Q: How does an antibody grip a site where lysines and an arginine on strands sit beside a loop that mixes greasy and acidic side chains? The target is the bacterial UPF0235 protein A2544_00525.

Target sequence: MKVFVKAKPNAKENKIIPPPLRLVPENEEWYTVSVKEPPIESRANEAITKLLAEHFKVSRSQVRLISGATSKRKVFEIRK

Starting antibody Fv: VH: QITLKESGPTLVKPTQTLTLTCTVSGFSLTDYEIHWIRQPPGKALEWLGVIGLKGKKAYNAAFMSRLTITKDNSKNQVVLTMNNMDPVDTATYYCARYPDRQIGFAYWGQGTLVTVSS VL: DIQMTQSPSSLSASVGDRVTITCKASQDIFDWLAWYQQKPGKAPKLLIYDADTRATGVPDRFSGSGYGTDFTFTISSLQPEDIATYFCQQQMFVPVTFGQGTKLEIK

Backbone model:
């Protein structure tokens, strides 16, 4: 399944904020994911991967960044 | 060369039904949702409703008893129908494309002024 | 419905001035806030989304900040072409709602 992420690096705490209420049910749900790590190389992306794995109760190997490596709007895939 | 254009009557009598058509070009209605938003003269924008990629709809509760949005993907058309028009419904009516990443309304039609009077 | 309250309702400034407009949401909208410019007879133009991110092609003199309920829009050095009405818009809750606008004039 795909998980859409709005990333906020350099945050005070690691946190997942639920997405906005959908305008229509078929819209993508964008989670806001705050991480303490800076937006340097893969640090923020690795921290987001860890938080998503914990949130969805899967192993880190089941969570893969598939787009937006250098963008604040990212797409991850979770294999369950 | 993404365009949206509203068309329909510019003058409607009270109690009549308004029908506006939004014709789109440069993208497919299977890929983007279309919103209707109006602006009474000198007042704030008001969100009316949306039709999504698969035809699901959501309406502003203030208008939902009078409002219908439909579309025809093959004609690149989205249709707004608003029943029982009143002079307070005088406004410029816009259709707008909403990006799938919730960035905001980046593409708007030029708008059409609809006057409701006897 | 979420009320979006802008301040001031109008202002007049000189070319080169720093201009600041505020927007308050009646509930926490996090950073799901956009700013638009609208010139007379035209549709709105998206300037800022995610409270602080400029839309493509928007000059860097336009900026936004804020989180939660209190948001600020700034023009760092006012230009003659910036005469317009500016609004905020929240997109956290349905229905989406807009501020009443701030009319900006150059004296």
């Amino acid at each position: 399944m795909k998980v859409f992420v709005k990333a906020k690096p350099n945050a005070k705490e690691n946190k997942i904020i639920p997405p906005p209420l959908r305008l229509v049910p078929e819209n993508e749900e964008w989670y806001t994911v705050s991480v303490k790590e800076p937006p340097i190389e893969s640090r923020a992306n690795e921290a987001i991967t860890k938080l998503l794995a914990e949130h969805f109760k899967v192993s880190r190997s089941q969570v893969r960044l598939i787009s937006g490596a250098t963008s604040k709007r990212k797409v991850f895939e979770i294999r369950k | 060369q993404i365009t949206l254009k509203e068309s329909g009557p510019t003058l409607v009598k009270p109690t009549q039904t308004l029908t506006l058509t939004c014709t789109v070009s440069g993208f497919s209605l299977t890929d983007y949702e279309i919103h209707w938003i109006r602006q009474p003269p000198g007042k704030a924008l008001e969100w009316l409703g949306v039709i999504g990629l698969k035809g699901k709809k959501a309406y502003n509760a203030a208008f939902m008893s009078r409002l219908t949005i439909t579309k025809d993907n093959s004609k690149n058309q989205v249709v707004l129908t608003m029943n029982n028009m009143d002079p307070v419904d005088t406004a410029t009516y816009y259709c707008a494309r909403y990006p799938d990443r919730q960035i905001g309304f980046a593409y708007w039609g030029q708008g059409t002024l609809v006057t409701v009077s006897s | 419905d979420i009320q979006m309250t802008q301040s001031p309702s109008s202002l007049s400034a000189s070319v080169g001035d720093r201009v600041t407009i505020t927007c308050k949401a009646s509930q926490d909208i996090f950073d799901w806030l956009a700013w638009y410019q609208q010139k007379p007879g035209k549709a709105p133009k998206l300037l800022i989304y995610d409270a602080d991110t400029r839309a493509t092609g928007v000059p860097d003199r336009f900026s936004g900040s804020g989180y939660g309920t209190d948001f600020t829009f700034t023009i760092s050095s006012l230009q003659p072409e910036d005469i317009a009405t500016y609004f905020c818009q929240q997109q956290m809750f349905v229905p989406v709602t807009f501020g009443q606008g701030t009319k900006l004039e150059i004296k």

A: It has to accommodate both charges while covering nonpolar surface. All structures and binding changes here are computed, and none is confirmed by measurement. Antibody residues are marked heavy or light and numbered sequentially along each chain; unmarked residues are the target's.

Q: Can I order leucine in place of light Phe30 without worrying about losing binding?

A: No, predicted binding drops. The CDR-L1 ring rests against Ile17, which leucine may cover less well here, but the variant cannot be placed reliably.

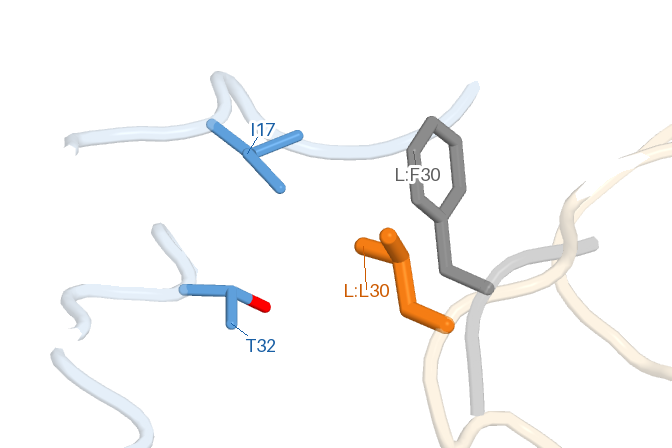
Leucine in place of light Phe30 near Ile17 and Thr32, with the old side chain gray, the new orange and target residues blue. Throughout, dashed lines are the polar contacts of just the one model drawn; the description keeps to bonds found in a majority of the models.

Q: Would tyrosine in place of light Thr53, with valine in place of light Met92, bind less well?

A: Yes, less well in the model. The threonine hydrogen-bonds to Lys72, while the methionine touches Pro20 and bonds backbone to backbone with Leu21. The new contacts are uncertain, and either swap could be responsible.

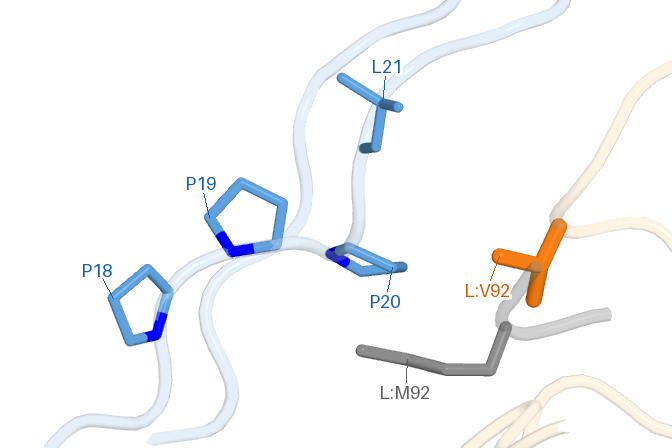
Valine in place of light Met92, near Pro20 and Leu21.

Q: Does asparagine in place of heavy Tyr98, with valine in place of light Tyr49, leave binding unchanged?

A: No, computed binding goes down. Heavy Tyr98 lies against Leu23, and light Tyr49 grazes Arg73. Smaller side chains may leave gaps, though no dependable structure shows this.

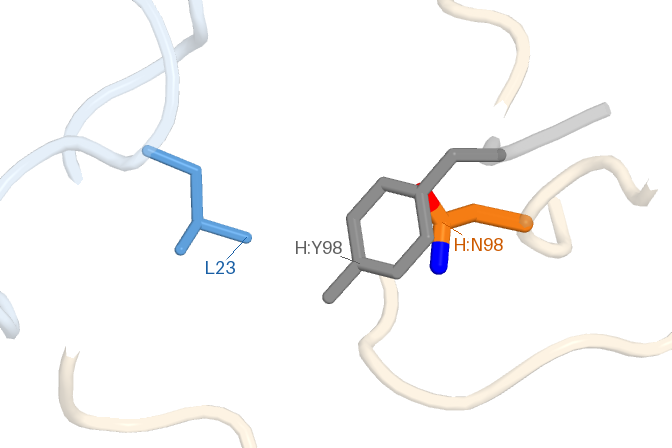
Asparagine in place of heavy Tyr98, near Leu23.

Q: How do you rate lysine in place of heavy Val50, with methionine in place of light Val96?

A: Harmful, the predictions suggest. Both valines meet Leu23, and heavy Val50 also meets Val24. The new arrangement is unresolved, but a charge in this greasy patch is plausibly costly.

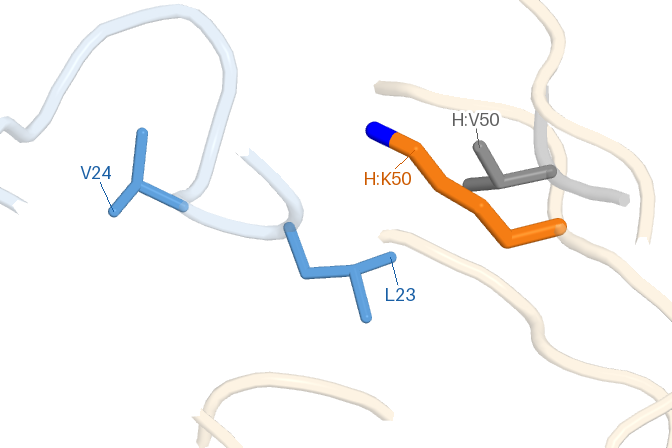
Lysine in place of heavy Val50, near Leu23 and Val24.

Q: With methionine in place of heavy His35 and leucine in place of light Val96, is binding tightened or loosened?

A: Loosened, by the look of the model. Both original residues contact Leu23. Their replacements are nonpolar, so shape may matter, although their placement is unclear.

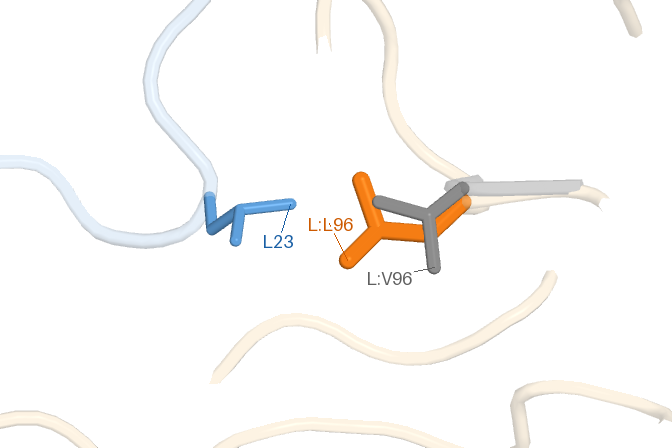
Leucine in place of light Val96, overlaid on the earlier pose near Leu23.

Q: In the model, does leucine in place of heavy Val50, with glutamate in place of light Asp31, tighten or loosen the complex?

A: It loosens the modelled complex. The valine touches Leu23 and Val24; the aspartate forms salt bridges with Lys6 and Lys8. Both swaps keep the chemistry but add length, suggesting a poorer fit, though the geometry is uncertain.

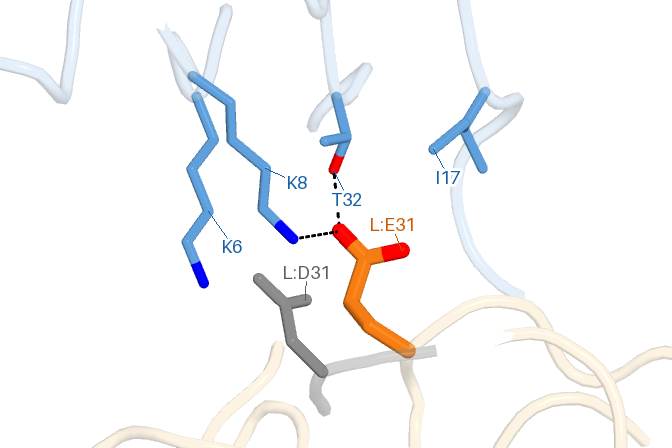
Glutamate in place of light Asp31, near Lys6 and Lys8.

Q: Can I order tryptophan in place of heavy Asp100, with lysine in place of light Met92, and keep binding?

A: No, binding is expected to drop. The aspartate only brushes Glu28 and Trp30, while the methionine leans on Pro20. Bulk or charge might interfere, but no trustworthy pose settles it.

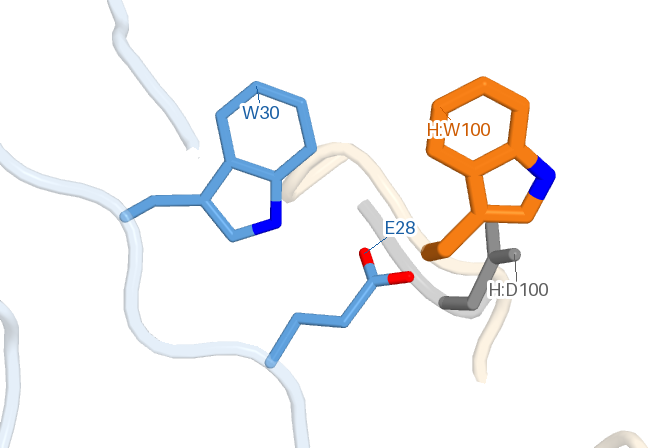
Tryptophan in place of heavy Asp100, overlaid on the earlier pose near Glu28 and Trp30.

Q: Would tryptophan in place of heavy Gly52, with leucine in place of heavy Arg101, bind less well?

A: Yes, by prediction. The glycine skims Val24 and Glu26, perhaps leaving no room for a ring. The arginine lies along Trp30 and Arg73, a reach leucine may lack. Neither replacement is placed with confidence.

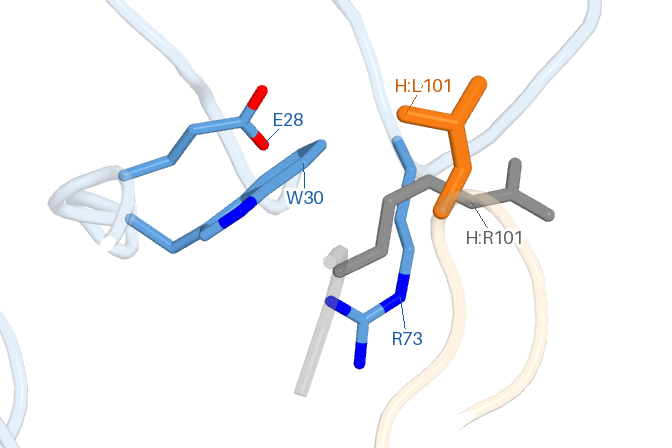
Leucine in place of heavy Arg101, overlaid on the earlier pose near Trp30 and Arg73.

Q: Does leucine in place of heavy Ala58, with isoleucine in place of light Met92, leave binding unchanged?

A: No, predicted binding falls, so the start remains the best design so far. The alanine lightly touches Leu23 and Val24, and the methionine meets Pro20. Branched replacements might crowd these spots, but their contacts are unknown.

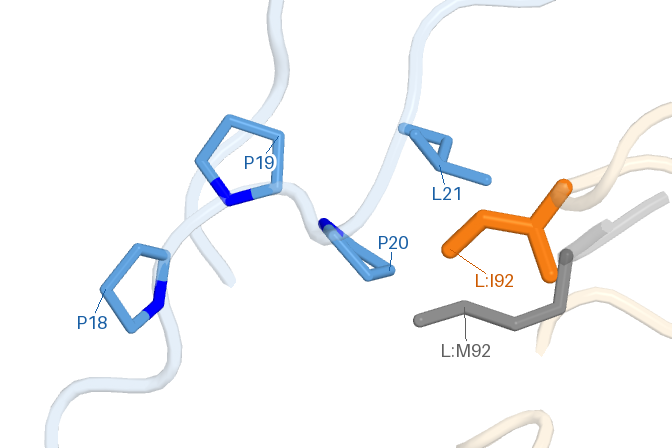
Isoleucine in place of light Met92, near Pro20 and Leu21.

Q: How do you rate asparagine in place of heavy Lys56, with glycine in place of heavy Pro99?

A: Beneficial in the model, and both carry forward. The lysine touches Glu26 and makes a backbone hydrogen bond to it; asparagine bonds through its amide instead. Heavy position 99 makes no steady contact either way, though glycine may relax CDR-H3. Light Asp31 also trades Lys8 for Lys72. Neither swap can take sole credit.

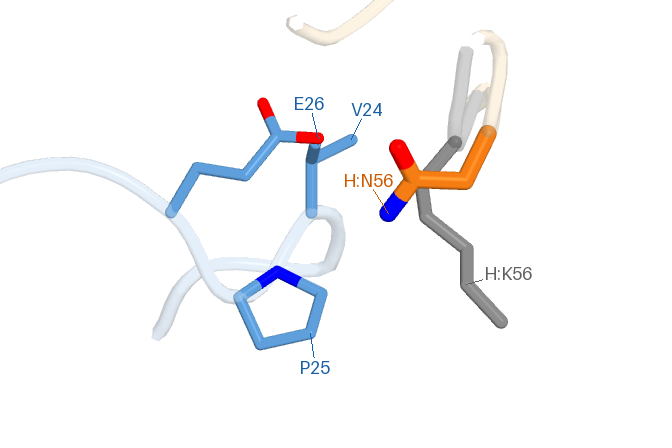
Asparagine in place of heavy Lys56 near Glu26, with the old binder overlaid on the new pose.

Q: With lysine in place of heavy Leu53, is binding tightened or loosened?

A: Tightened, as computed, and the swap is kept. Lysine stays against Glu26 but loses leucine's backbone hydrogen bond. Heavy Trp47 now reaches Leu23, and heavy Asn56 reaches Pro25. Positive charge may suit this acidic loop, although the lysine forms no salt bridge.

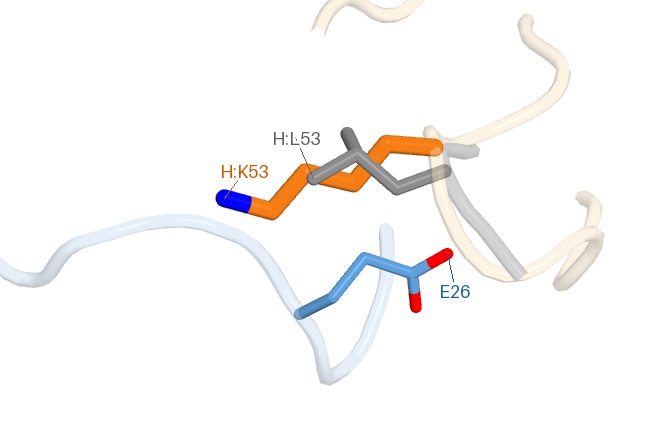
Lysine in place of heavy Leu53 near Glu26, with the old binder overlaid on the new pose.

Q: Does arginine in place of light Trp32 tighten or loosen the modelled complex?

A: It loosens it greatly in the model. The tryptophan nestles against Lys6, Pro20 and Trp30. Arginine's position is uncertain, but it presumably sacrifices that broad surface and brings like charge near Lys6.

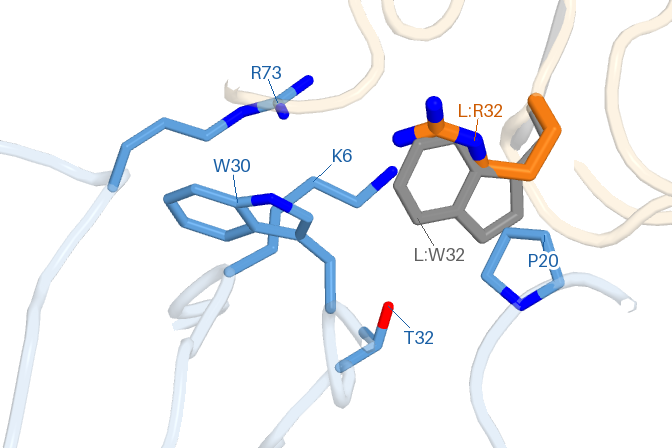
Arginine in place of light Trp32, overlaid on the earlier pose near Lys6, Pro20 and Trp30.

Q: Can I order tryptophan in place of heavy Arg101, with isoleucine in place of light Trp32, without losing binding?

A: No, expect a large drop. Both original residues touch the target's Trp30, and the arginine hydrogen-bonds to Arg73's backbone. No reliable pose emerges, but disturbing that shared patch is a plausible cause.

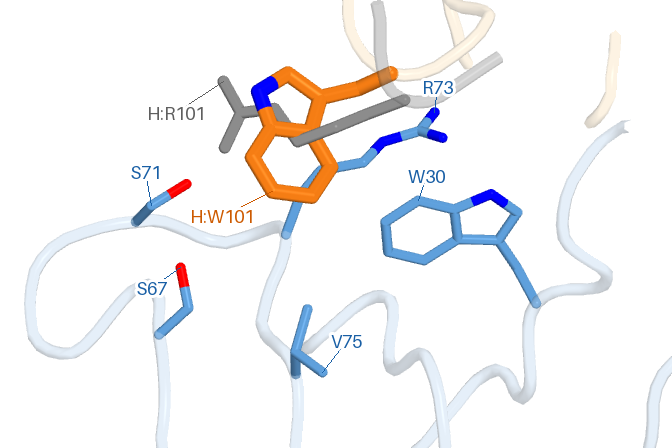
Tryptophan in place of heavy Arg101, near Trp30 and Arg73.

Q: Would serine in place of light Asp50 bind less well than the best design so far?

A: Yes, far less well by prediction. This CDR-L2 aspartate forms salt bridges with Lys6 and Arg73. The variant's pose is unclear, but neutral serine cannot pair those charges, which probably explains the loss.

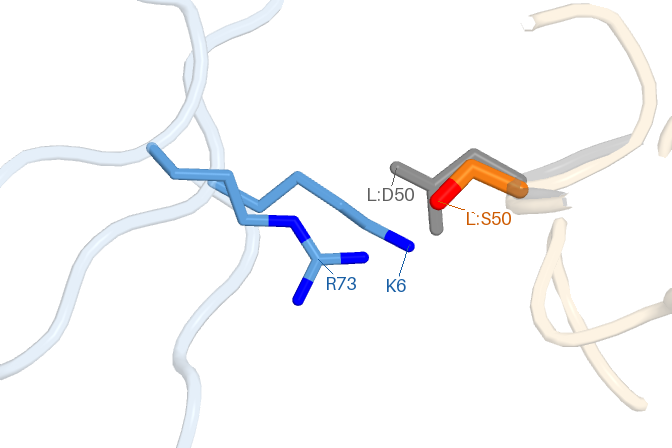
Serine in place of light Asp50, overlaid on the earlier pose near Lys6 and Arg73.

Q: Does lysine in place of heavy Asn56, with tyrosine in place of light Trp32, leave binding unchanged?

A: No, computed binding falls sharply. Lysine still touches Pro25 and Glu26 but loses Val24 and the hydrogen bonds to Glu26. Tyrosine keeps Pro20 and bonds to Pro18's backbone, yet lets go of Lys6 and Trp30. Both losses may contribute.

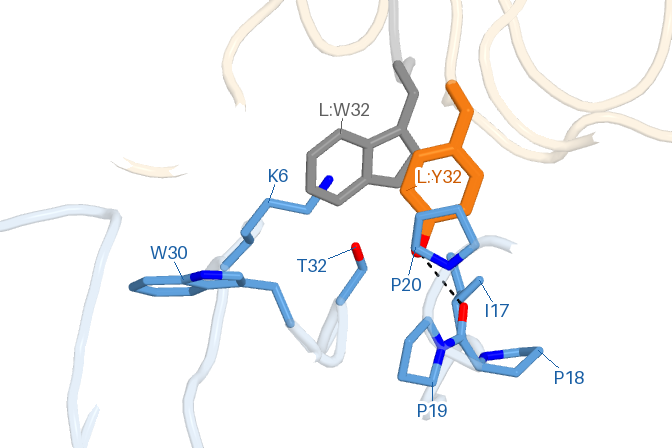
Tyrosine in place of light Trp32, near Lys6, Pro18, Pro20 and Trp30.

Q: How do you rate asparagine in place of heavy Glu33, with leucine in place of light Phe30?

A: Beneficial by prediction, and both are kept. The glutamate has no steady contact, whereas asparagine hydrogen-bonds to Glu26 and Pro25's backbone, perhaps also relieving repulsion between acids. The pose shifts, and heavy His35 bonds to Glu26 too. Leucine touches Ile17 and Thr32. It fares worse alone in the starting design, which points toward the asparagine, though the background differs.

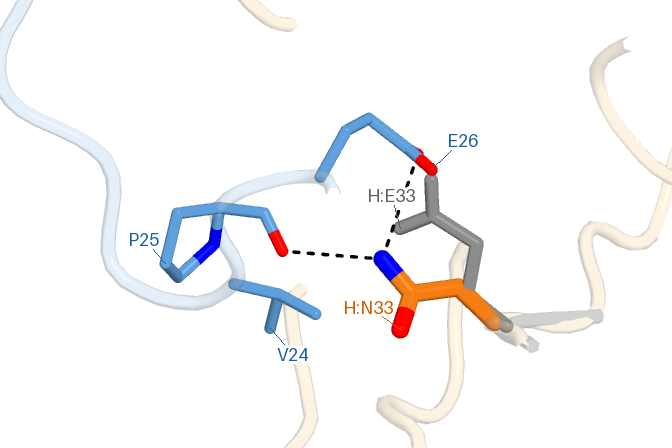
Asparagine in place of heavy Glu33 near Pro25 and Glu26, with the old binder overlaid on the new pose.

Q: Does proline in place of heavy Gly104 tighten or loosen the complex?

A: Neither; modelled binding is about the same, so glycine stays. Neither residue steadily contacts the target. Heavy Asn33 loses its packing against Glu26, and heavy Gln102 its backbone bond to Arg73, at no apparent cost.

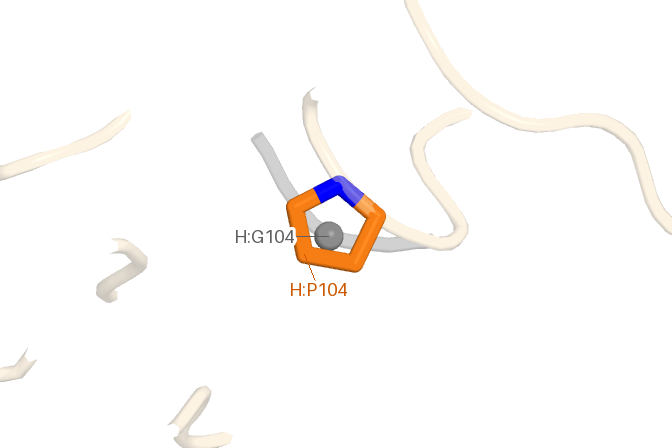
Proline in place of heavy Gly104, with no target residue close enough to draw.

Q: Which design comes out best overall?

A: The one with heavy Asn33, Lys53, Asn56 and Gly99, plus light Leu30. It is predicted to bind far better than the start, with moderate confidence in its interface.

Its sequence: VH: QITLKESGPTLVKPTQTLTLTCTVSGFSLTDYNIHWIRQPPGKALEWLGVIGKKGNKAYNAAFMSRLTITKDNSKNQVVLTMNNMDPVDTATYYCARYGDRQIGFAYWGQGTLVTVSS VL: DIQMTQSPSSLSASVGDRVTITCKASQDILDWLAWYQQKPGKAPKLLIYDADTRATGVPDRFSGSGYGTDFTFTISSLQPEDIATYFCQQQMFVPVTFGQGTKLEIK

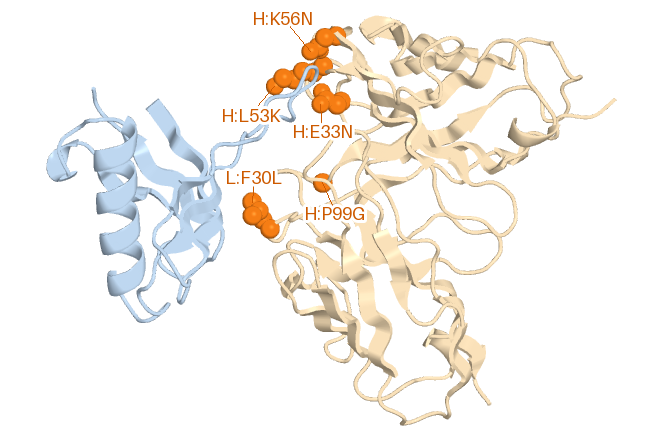
The final complex, with the target pale blue, the binder pale orange and side chains that differ from the start as orange spheres.

Q: What does this target want from a binder?

A: The predictions most clearly favor tryptophan at light 32, against Lys6 and Trp30, and aspartate at light 50, pairing with Lys6 and Arg73. Light Asp31 and light Asp52 add salt bridges to the basic patch, while heavy Arg101 lies against Trp30.

Along the loop around Glu26, they favor lysine at heavy 53 and neutral hydrogen-bonding amides at heavy 33 and 56, though the amides appear only in paired swaps. They disfavor replacing light Trp32 or neutralizing light Asp50 and, more tentatively, enlarging heavy Val50 or light Val96, or replacing light Met92 or heavy Arg101.